# Fitting an antibody to a charged, loop-rich site on a Nudix protein

The site on this target, a Nudix hydrolase domain-containing protein from Actinomycetes, posed a mixed chemical problem. Lysines, arginines and acidic residues shared the surface with aromatic rings and stretches of loop backbone. Covering such a surface strips water from its polar groups, so a binder has to offer them new partners while also fitting the nonpolar parts. The binder here was an antibody Fv.

Target sequence: MASGVLFTDGGDRVLLVEPSYKPQWEIPGGSVDENESPWATASRELAEELGMTRQPGRLLVVDHVLPQEPWTEAVVFVFDGGVLSQSEVDKLEFVDGEILSAGFYDIGQARKLLRDRLAGRVEAALSALQSGTTVLCEQGRPVG

Starting Fv: VH: QITLKESGPTLVKPTQTLTLTCTVSGFSLTEYYVHWIRQPPGKALEWLGVIILGGQTVYNAAFMSRLTITKDNSKNQVVLTMNNMDPVDTATYYCARLSHGMMALDYWGQGTLVTVSS VL: DIQMTQSPSSLSASVGDRVTITCKASQDIEDELAWYQQKPGKAPKLLIYDATKRETGVPDRFSGSGYGTDFTFTISSLQPEDIATYFCQQHFLWPLTFGQGTKLEIK

Computed backbone of the complex, before any changes:
């Protein structure tokens, strides 16, 4: 299981992070540890990656990544992180050294920076936020 | 039409500094990263490095003491500087674009052969 | 750094043959692998990304499979224009690394 957090600028732009150790861009978050809930994981990863002491809000997306041989099944949760101003983003401290940069991007820009599955998940999360719903996805595509 | 083109000297003397320019068209350097890769004659490709959004660089550790990669978004240029050239650095130098959706180098320049000899 | 080891280093086959090239990563890289074709004197051309997905315009005789450490690239029916060197490349971690290549020739 894994958890991610959707932050917005109060409009249609979402916060993306650029990891120091790999080429792939991400949203804030990480893998769920043993004996940890997805919600607790989101809180812990915000503190570890961004130096942020914020509790995540409601669930926006559950994304079921179907097993593809030889992969095992995975479930990803995306929570509402709320709004950050650009000045708040500029003041973020990348505590564990795993993040090189963070910034706001509209969905068109995000689709150019993210793997397709993650871009679809982020778009679904933004839609869920705007409609006040929770969206079930498979492979980053809404299904329900 | 997406293109990348490497330009610079084709002959460099040992100890000199190599400067190569990658000029891009059909995409923005604010949205895509450009990587430098080289290929010694008859040998495998070697990744040299990349300049990422915000101007930070990631270099191959084997070369990082001699490499600088910079970019100018308004000129559509990414510049490779490599100090203290040696004959073993003779190679074809490529710039290539990474597509994050595919996580692959989807467009490459034609390459430029740089020979290092006295 | 993640080492990518290809085999065989060279291969000779006839038109119409099924060709198989393997790539082994020194650690688990999930599906974070691409395959490239390089013809003599030319830049590499992307064929396969995410281990299994064909790039636009790539003929369906080219395919990829694998996950984790063991990957396979296949040409289902070799054509004369497929003479080239083929490389795998991982993008799981920095630095990006390439296999040493497999030179494919026609008998």
């Amino acid at each position: 299981m894994a958890s991610g957090v959707l932050f917005t600028d109060g409009g249609d732009r979402v916060l993306l992070v650029e990891p120091s150790y790999k080429p792939q861009w991400e949203i804030p978050g990480g893998s769920v540890d043993e004996n940890e809930s997805p919600w607790a994981t989101a809180s812990r990863e915000l503190a570890e990656e961004l130096g942020m002491t914020r509790q995540p809000g409601r669930l926006l997306v559950v994304d079921h990544v179907l097993p593809q041989e030889p992969w095992t099944e995975a479930v990803v949760f995306v929570f509402d992180g709320g709004v950050l101003s650009q000045s708040e983003v500029d003041k973020l401290e990348f505590v564990d050294g795993e993040i090189l940069s963070a910034g706001f991007y509209d969905i068109g820009q995000a689709r150019k920076l993210l793997r397709d599955r993650l871009a679809g998940r982020v778009e679904a999360a933004l839609s869920a936020l705007q409609s006040g719903t929770t969206v079930l996805c498979e492979q980053g595509r809404p299904v329900g | 039409q997406i293109t990348l083109k490497e330009s610079g000297p084709t002959l460099v003397k040992p100890t000199q500094t190599l400067t190569l320019t990658c000029t891009v068209s059909g995409f923005s350097l604010t949205e895509y990263y450009v990587h430098w890769i080289r290929q010694p004659p008859g040998k495998a490709l070697e990744w040299l490095g990349v300049i990422i959004l915000g101007g930070q660089t990631v270099y191959n550790a084997a070369f990082m003491s001699r490499l600088t990669i910079t970019k100018d978004n308004s000129k559509n240029q990414v510049v490779l500087t490599m100090n203290n050239m040696d004959p073993v650095d003779t190679a074809t130098y490529y710039c290539a674009r990474l597509s994050h959706g595919m996580m692959a180098l989807d467009y490459w320049g034609q390459g430029t052969l740089v020979t290092v000899s006295s | 750094d993640i080492q990518m080891t290809q085999s065989p280093s060279s291969l000779s086959a006839s038109v119409g043959d099924r060709v198989t090239i393997t790539c082994k990563a020194s650690q688990d890289i999930e599906d974070e692998l691409a395959w490239y074709q390089q013809k003599p004197g030319k830049a590499p051309k992307l064929l396969i990304y995410d281990a299994t997905k064909r790039e636009t315009g790539v003929p369906d005789r080219f395919s990829g499979s694998g996950y984790g450490t063991d990957f396979t690239f296949t040409i289902s029916s070799l054509q004369p224009e497929d003479i080239a060197t083929y490389f795998c490349q991982q993008h799981f971690l920095w630095p990006l690394t390439f296999g040493q290549g497999t030179k494919l020739e026609i008998k």

None of these antibodies was made or assayed, and all structures and binding effects are predictions. The prefixes H: and L: mark the heavy and light chains, and residues without a prefix belong to the target. Numbering runs sequentially along each chain and follows no antibody scheme. Each mutant was compared with the reference, meaning the best design up to that point, initially the starting Fv.

## 1. L:W94E

The swap L:W94E, in CDR-L3, brought a large predicted loss in binding. The tryptophan had lain against Y21, K22 and P23, hydrogen bonding to the K22 backbone, while its own backbone paired with that of Y21. The glutamate could not be placed reliably. A small, charged side chain probably could not replace a broad ring against this loop.

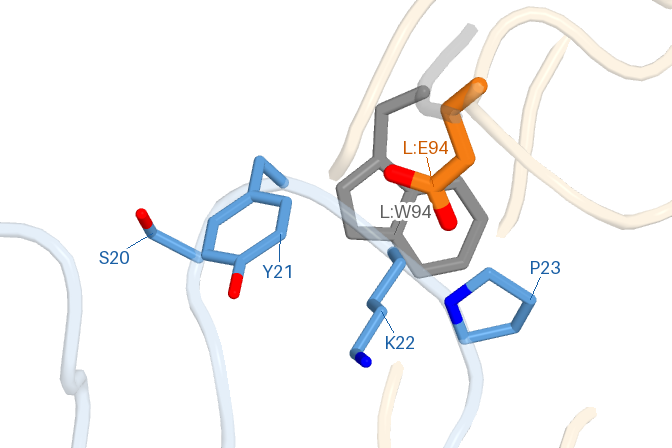
L:W94E is shown with the old side chain in gray, the new one in orange, and target residues S20, Y21, K22 and P23 in blue. The close-ups each come from a single predicted structure, whose polar contacts are dashed; some don't hold up in repeat predictions, and the text doesn't count them.

## 2. H:G101S

Predicted binding was unchanged by H:G101S in CDR-H3. The glycine had only grazed L114, R115 and D116, and serine extended that faint contact to R111 and K112. The neighbouring H:H100 gained a hydrogen bond to the P23 backbone, without evident benefit, and the reference stayed as it was.

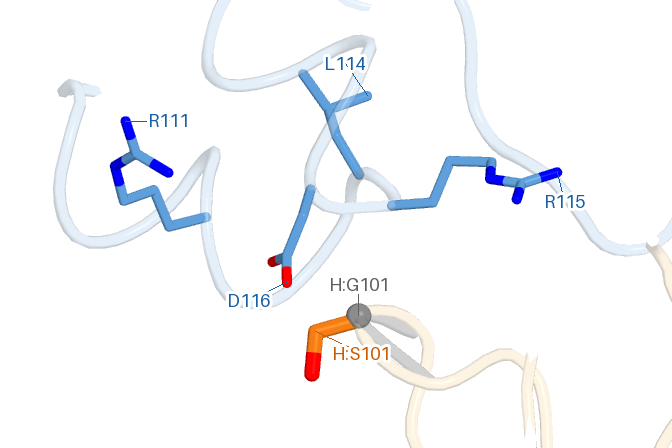
H:G101S is shown beside target residues R111, L114, R115 and D116.

## 3. H:E31L

In CDR-H1, H:E31L was predicted to be neutral. The glutamate had rested against K112 and formed a salt bridge with it, whereas leucine merely brushed K112 and L113. The bridge therefore seemed dispensable, perhaps because its attraction only just repaid the cost of taking both charges out of water.

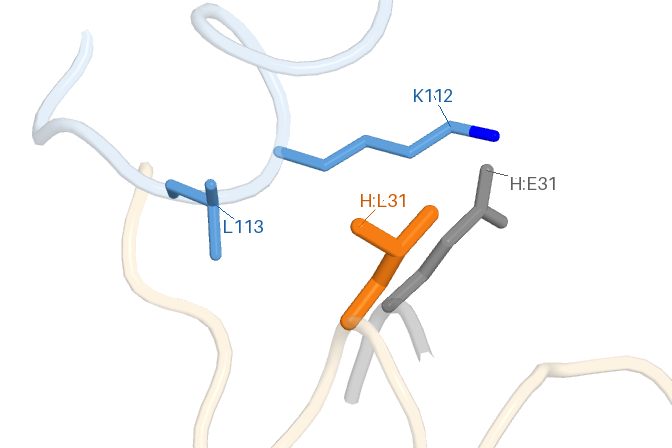
H:E31L is shown with target residues K112 and L113.

## 4. H:E31D

The mutant H:E31D scored level with the reference. Aspartate, though one carbon shorter, kept both the packing and the salt bridge with K112, and H:H100 gained a hydrogen bond from backbone to backbone with R115. Neither the shorter reach nor the added bond made an apparent difference.

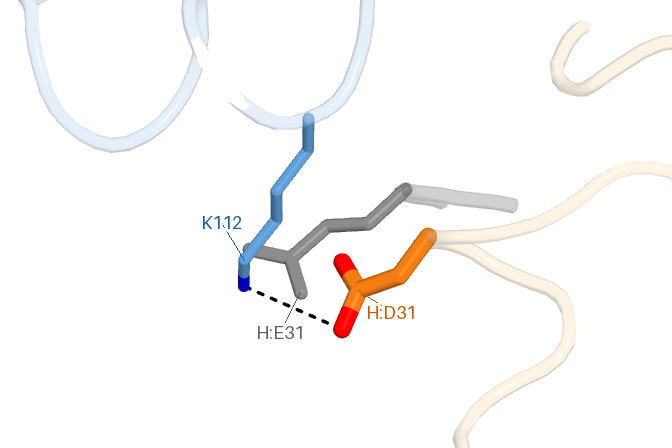
H:E31D is shown next to target residue K112.

## 5. H:E31L/L:F92Y

Computed binding held steady with H:E31L/L:F92Y. This time the leucine settled against Q109 and L113, again giving up the salt bridge. In CDR-L3, phenylalanine had skimmed K22, P23 and Q24, and tyrosine skimmed only K22 and P23. Since H:E31L alone had been neutral, the added hydroxyl seemed to matter little. Neither swap was kept.

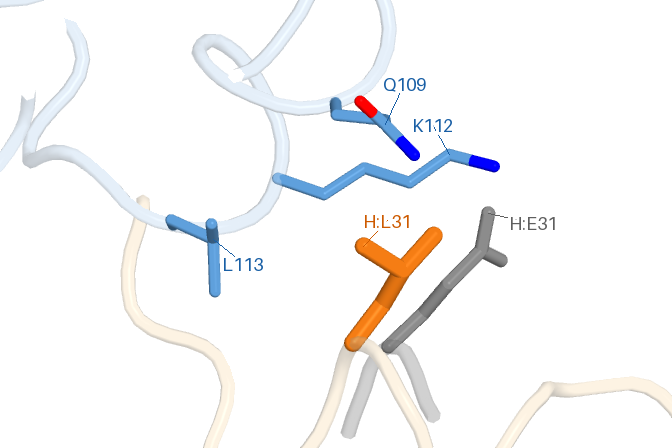
The H:E31L swap of this pair is shown with target residues Q109, K112 and L113.

## 6. H:I52L

Predicted binding improved with H:I52L in CDR-H2, and this mutant became the reference. Isoleucine had sat against E18, while leucine made only glancing contact with E18 and L100, both in target strands. Elsewhere, L:H91 lost its backbone hydrogen bond to Q24. The contacts did not explain the gain, although moving the side chain's branch point away from the backbone may have eased local strain.

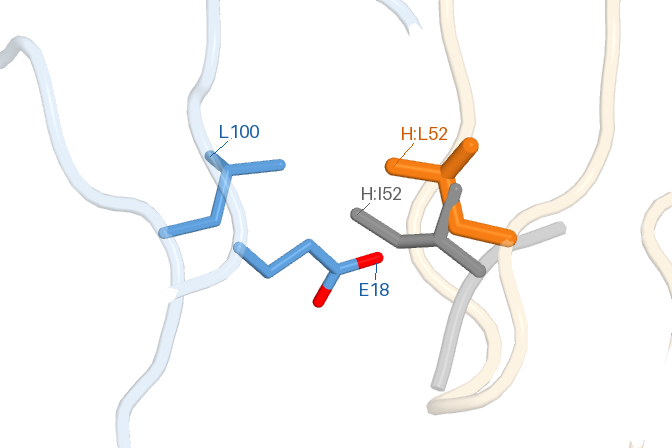
H:I52L is shown with target residues E18 and L100.

## 7. L:F92K

The swap L:F92K gave neither a predicted gain nor a loss, and was set aside. Lysine, like phenylalanine, stayed at the fringe of K22 and P23, while L:E32 lost its hydrogen bond to Q24. Tolerance of both tyrosine and lysine suggested that this side chain contributed little to the interface.

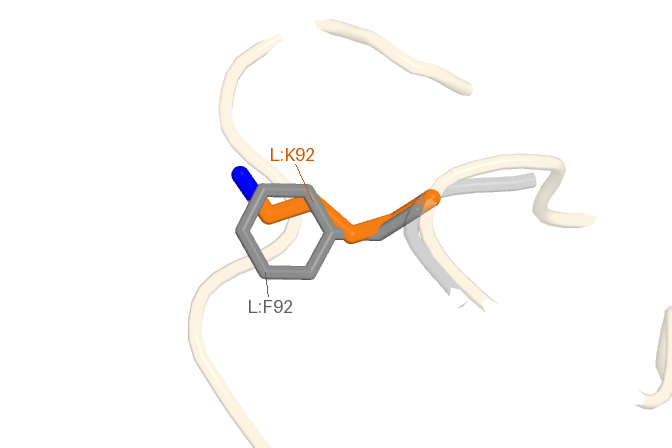
L:F92K is shown alone, with no target residue near enough to be drawn.

## 8. H:G101S/L:E32D

Computed binding went up with H:G101S/L:E32D, and both swaps joined H:I52L in the reference. The serine formed a main-chain hydrogen bond with the backbone of D116, which glycine had only grazed. In CDR-L1, aspartate kept the salt bridge to R115 but gave up the glutamate's packing there and its hydrogen bond to Q24. Meanwhile, H:H100 gained a hydrogen bond to the P23 backbone and came to rest on W25.

H:G101S had been neutral alone, but in a design lacking H:I52L, and L:E32D was never tried separately. The predicted gain could therefore be assigned only to the pair.

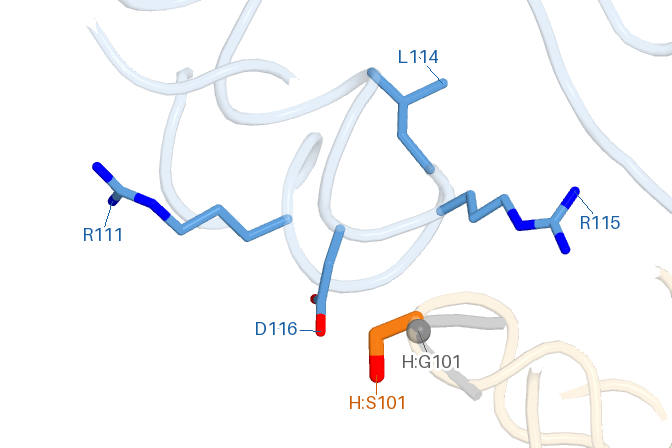
The H:G101S swap of this pair is shown with target residues R111, L114, R115 and D116.

## 9. H:Y32W

The CDR-H1 mutant H:Y32W scored below the reference. Both rings made only marginal contact with K112, but H:H100 lost its bond to the P23 backbone and its contact with W25. The larger ring may have disturbed CDR-H3, an example of how a peripheral residue can act through another loop.

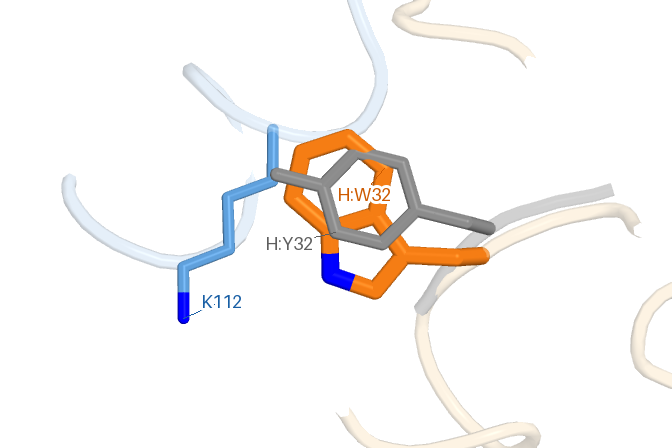
H:Y32W is shown beside target residue K112.

## 10. H:S101Q

With H:S101Q, predicted binding stayed about the same, so the reference kept serine. Glutamine lost the main-chain bond to D116 and leaned on R111 instead. Either the new contact compensated, or that bond had been worth little by itself.

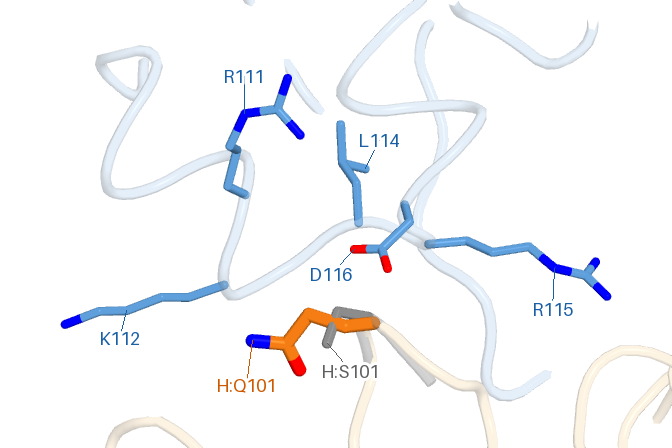
H:S101Q is shown among target residues R111, K112, L114, R115 and D116.

## 11. L:D31L

In CDR-L1, L:D31L was predicted to be deleterious. The aspartate had formed salt bridges with R115 and R117, whereas leucine only brushed Q68 and R117. Removing a negative charge from beside these arginines was the likely cause, in contrast to the neutral removal of the acid facing K112.

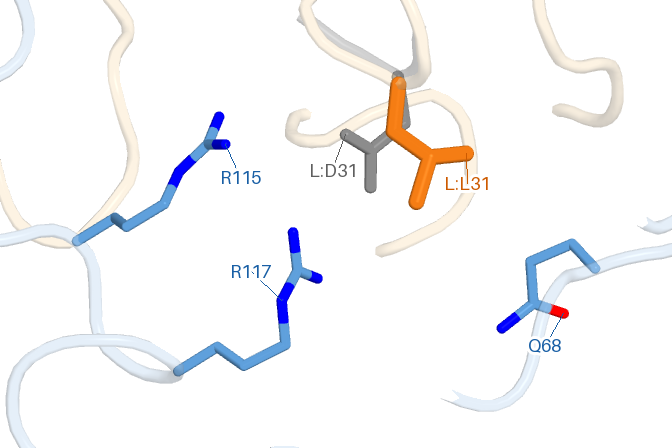
L:D31L is shown with target residues Q68, R115 and R117.

## 12. L:D31S

The swap L:D31S also reduced predicted binding. Serine made no lasting contact with the target, and H:S101 lost its main-chain bond to D116. Since a small polar residue and a larger nonpolar one both fell short, the missing charge was the simplest shared explanation.

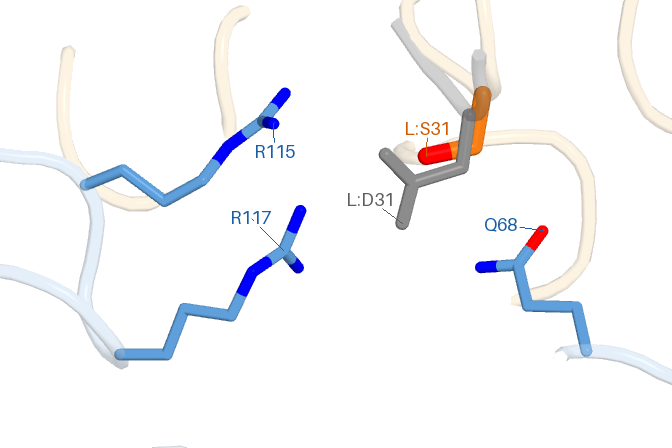
L:D31S is shown with target residues Q68, R115 and R117.

## 13. H:S101L

Computed binding went down with H:S101L. Leucine kept the main-chain bond to D116 and added packing against that residue, so lost contacts did not explain the result. Given that glutamine had been tolerated, size alone seemed an unlikely cause. A branched, nonpolar group may have screened the D116 carboxylate from water without offering it a partner.

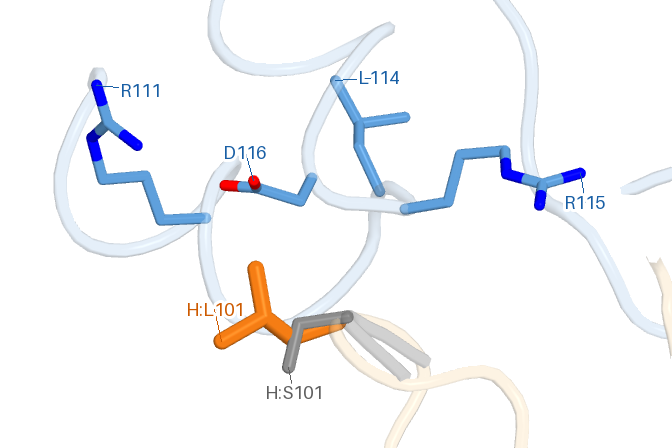
H:S101L is shown beside target residues R111, L114, R115 and D116.

## 14. H:Y33K

The CDR-H1 mutant H:Y33K scored far below the reference. Tyrosine had hydrogen bonded to E18 and W25, while lysine bonded to the P23 backbone instead. Both H:L53 and H:H100 lost their packing against W25, and H:H100 lost its own bond to P23. New contacts, H:H100 against K112 and a backbone hydrogen bond from L:H91 to Q24, did not compensate. The rigid tyrosine apparently organized the region around W25 in a way that a flexible lysine could not.

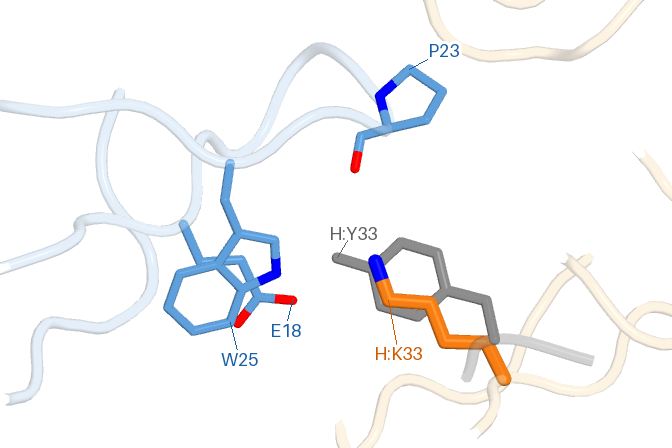
H:Y33K is shown with target residues E18, P23 and W25.

## 15. L:H91L

The swap L:H91L, in CDR-L3, was predicted to be beneficial and was carried into the reference. Histidine and leucine each made only slight contact with P23, leaving the gain unexplained by target contacts. Better packing within the antibody was one possibility.

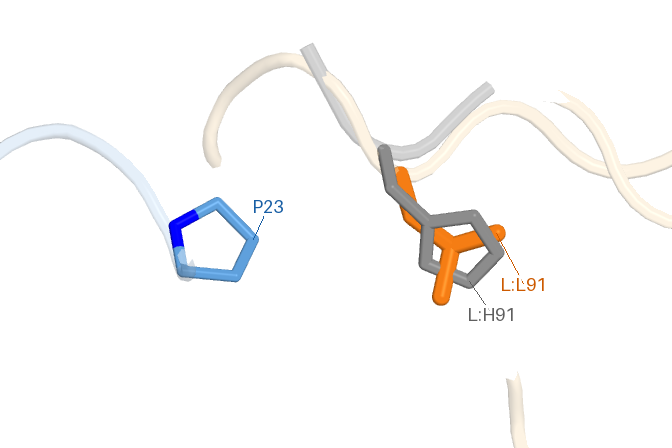
L:H91L is shown next to target residue P23.

## The resulting design and what the site favored

The best design overall was H:I52L/H:G101S/L:E32D/L:H91L. Its predicted binding was far above that of the starting Fv, and its interface was modelled with confidence.

Final Fv: VH: QITLKESGPTLVKPTQTLTLTCTVSGFSLTEYYVHWIRQPPGKALEWLGVILLGGQTVYNAAFMSRLTITKDNSKNQVVLTMNNMDPVDTATYYCARLSHSMMALDYWGQGTLVTVSS VL: DIQMTQSPSSLSASVGDRVTITCKASQDIEDDLAWYQQKPGKAPKLLIYDATKRETGVPDRFSGSGYGTDFTFTISSLQPEDIATYFCQQLFLWPLTFGQGTKLEIK

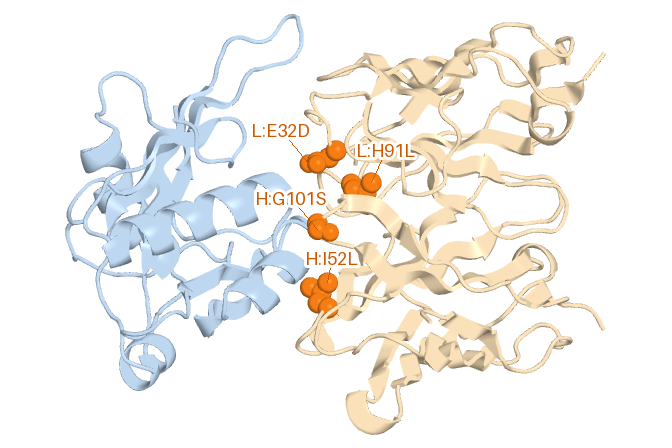
The whole final complex is shown with the target in pale blue, the binder in pale orange, and side chains that differ from the start as orange spheres.

Above all, the predictions favored two aromatic anchors: L:W94 along the loop from Y21 to P23, and H:Y33 bonded to E18 and W25. Charged replacements at these positions gave the largest predicted losses. Further packing came from H:L53 against W25, H:M103 against P23 and Q24, L:L93 against Y21 and the framework residue L:Y67 against W71, though none of these was varied.

The target's arginines were met by a cluster of acids, with L:D31 bridging R115 and R117, and L:D32 and L:D50 also pairing with R115. The predictions favored keeping the charge on L:D31, whereas H:E31 and L:F92 accepted quite different side chains.

In CDR-H3, they favored serine or glutamine over leucine at H:101, and appeared to reward keeping H:H100 against P23 and W25. Leucine was preferred at H:52 and L:91 despite little target contact. By these predictions, the changes to avoid were trading an anchor ring for a charge, neutralizing L:D31, enlarging H:Y32 to tryptophan, and placing a greasy side chain against D116.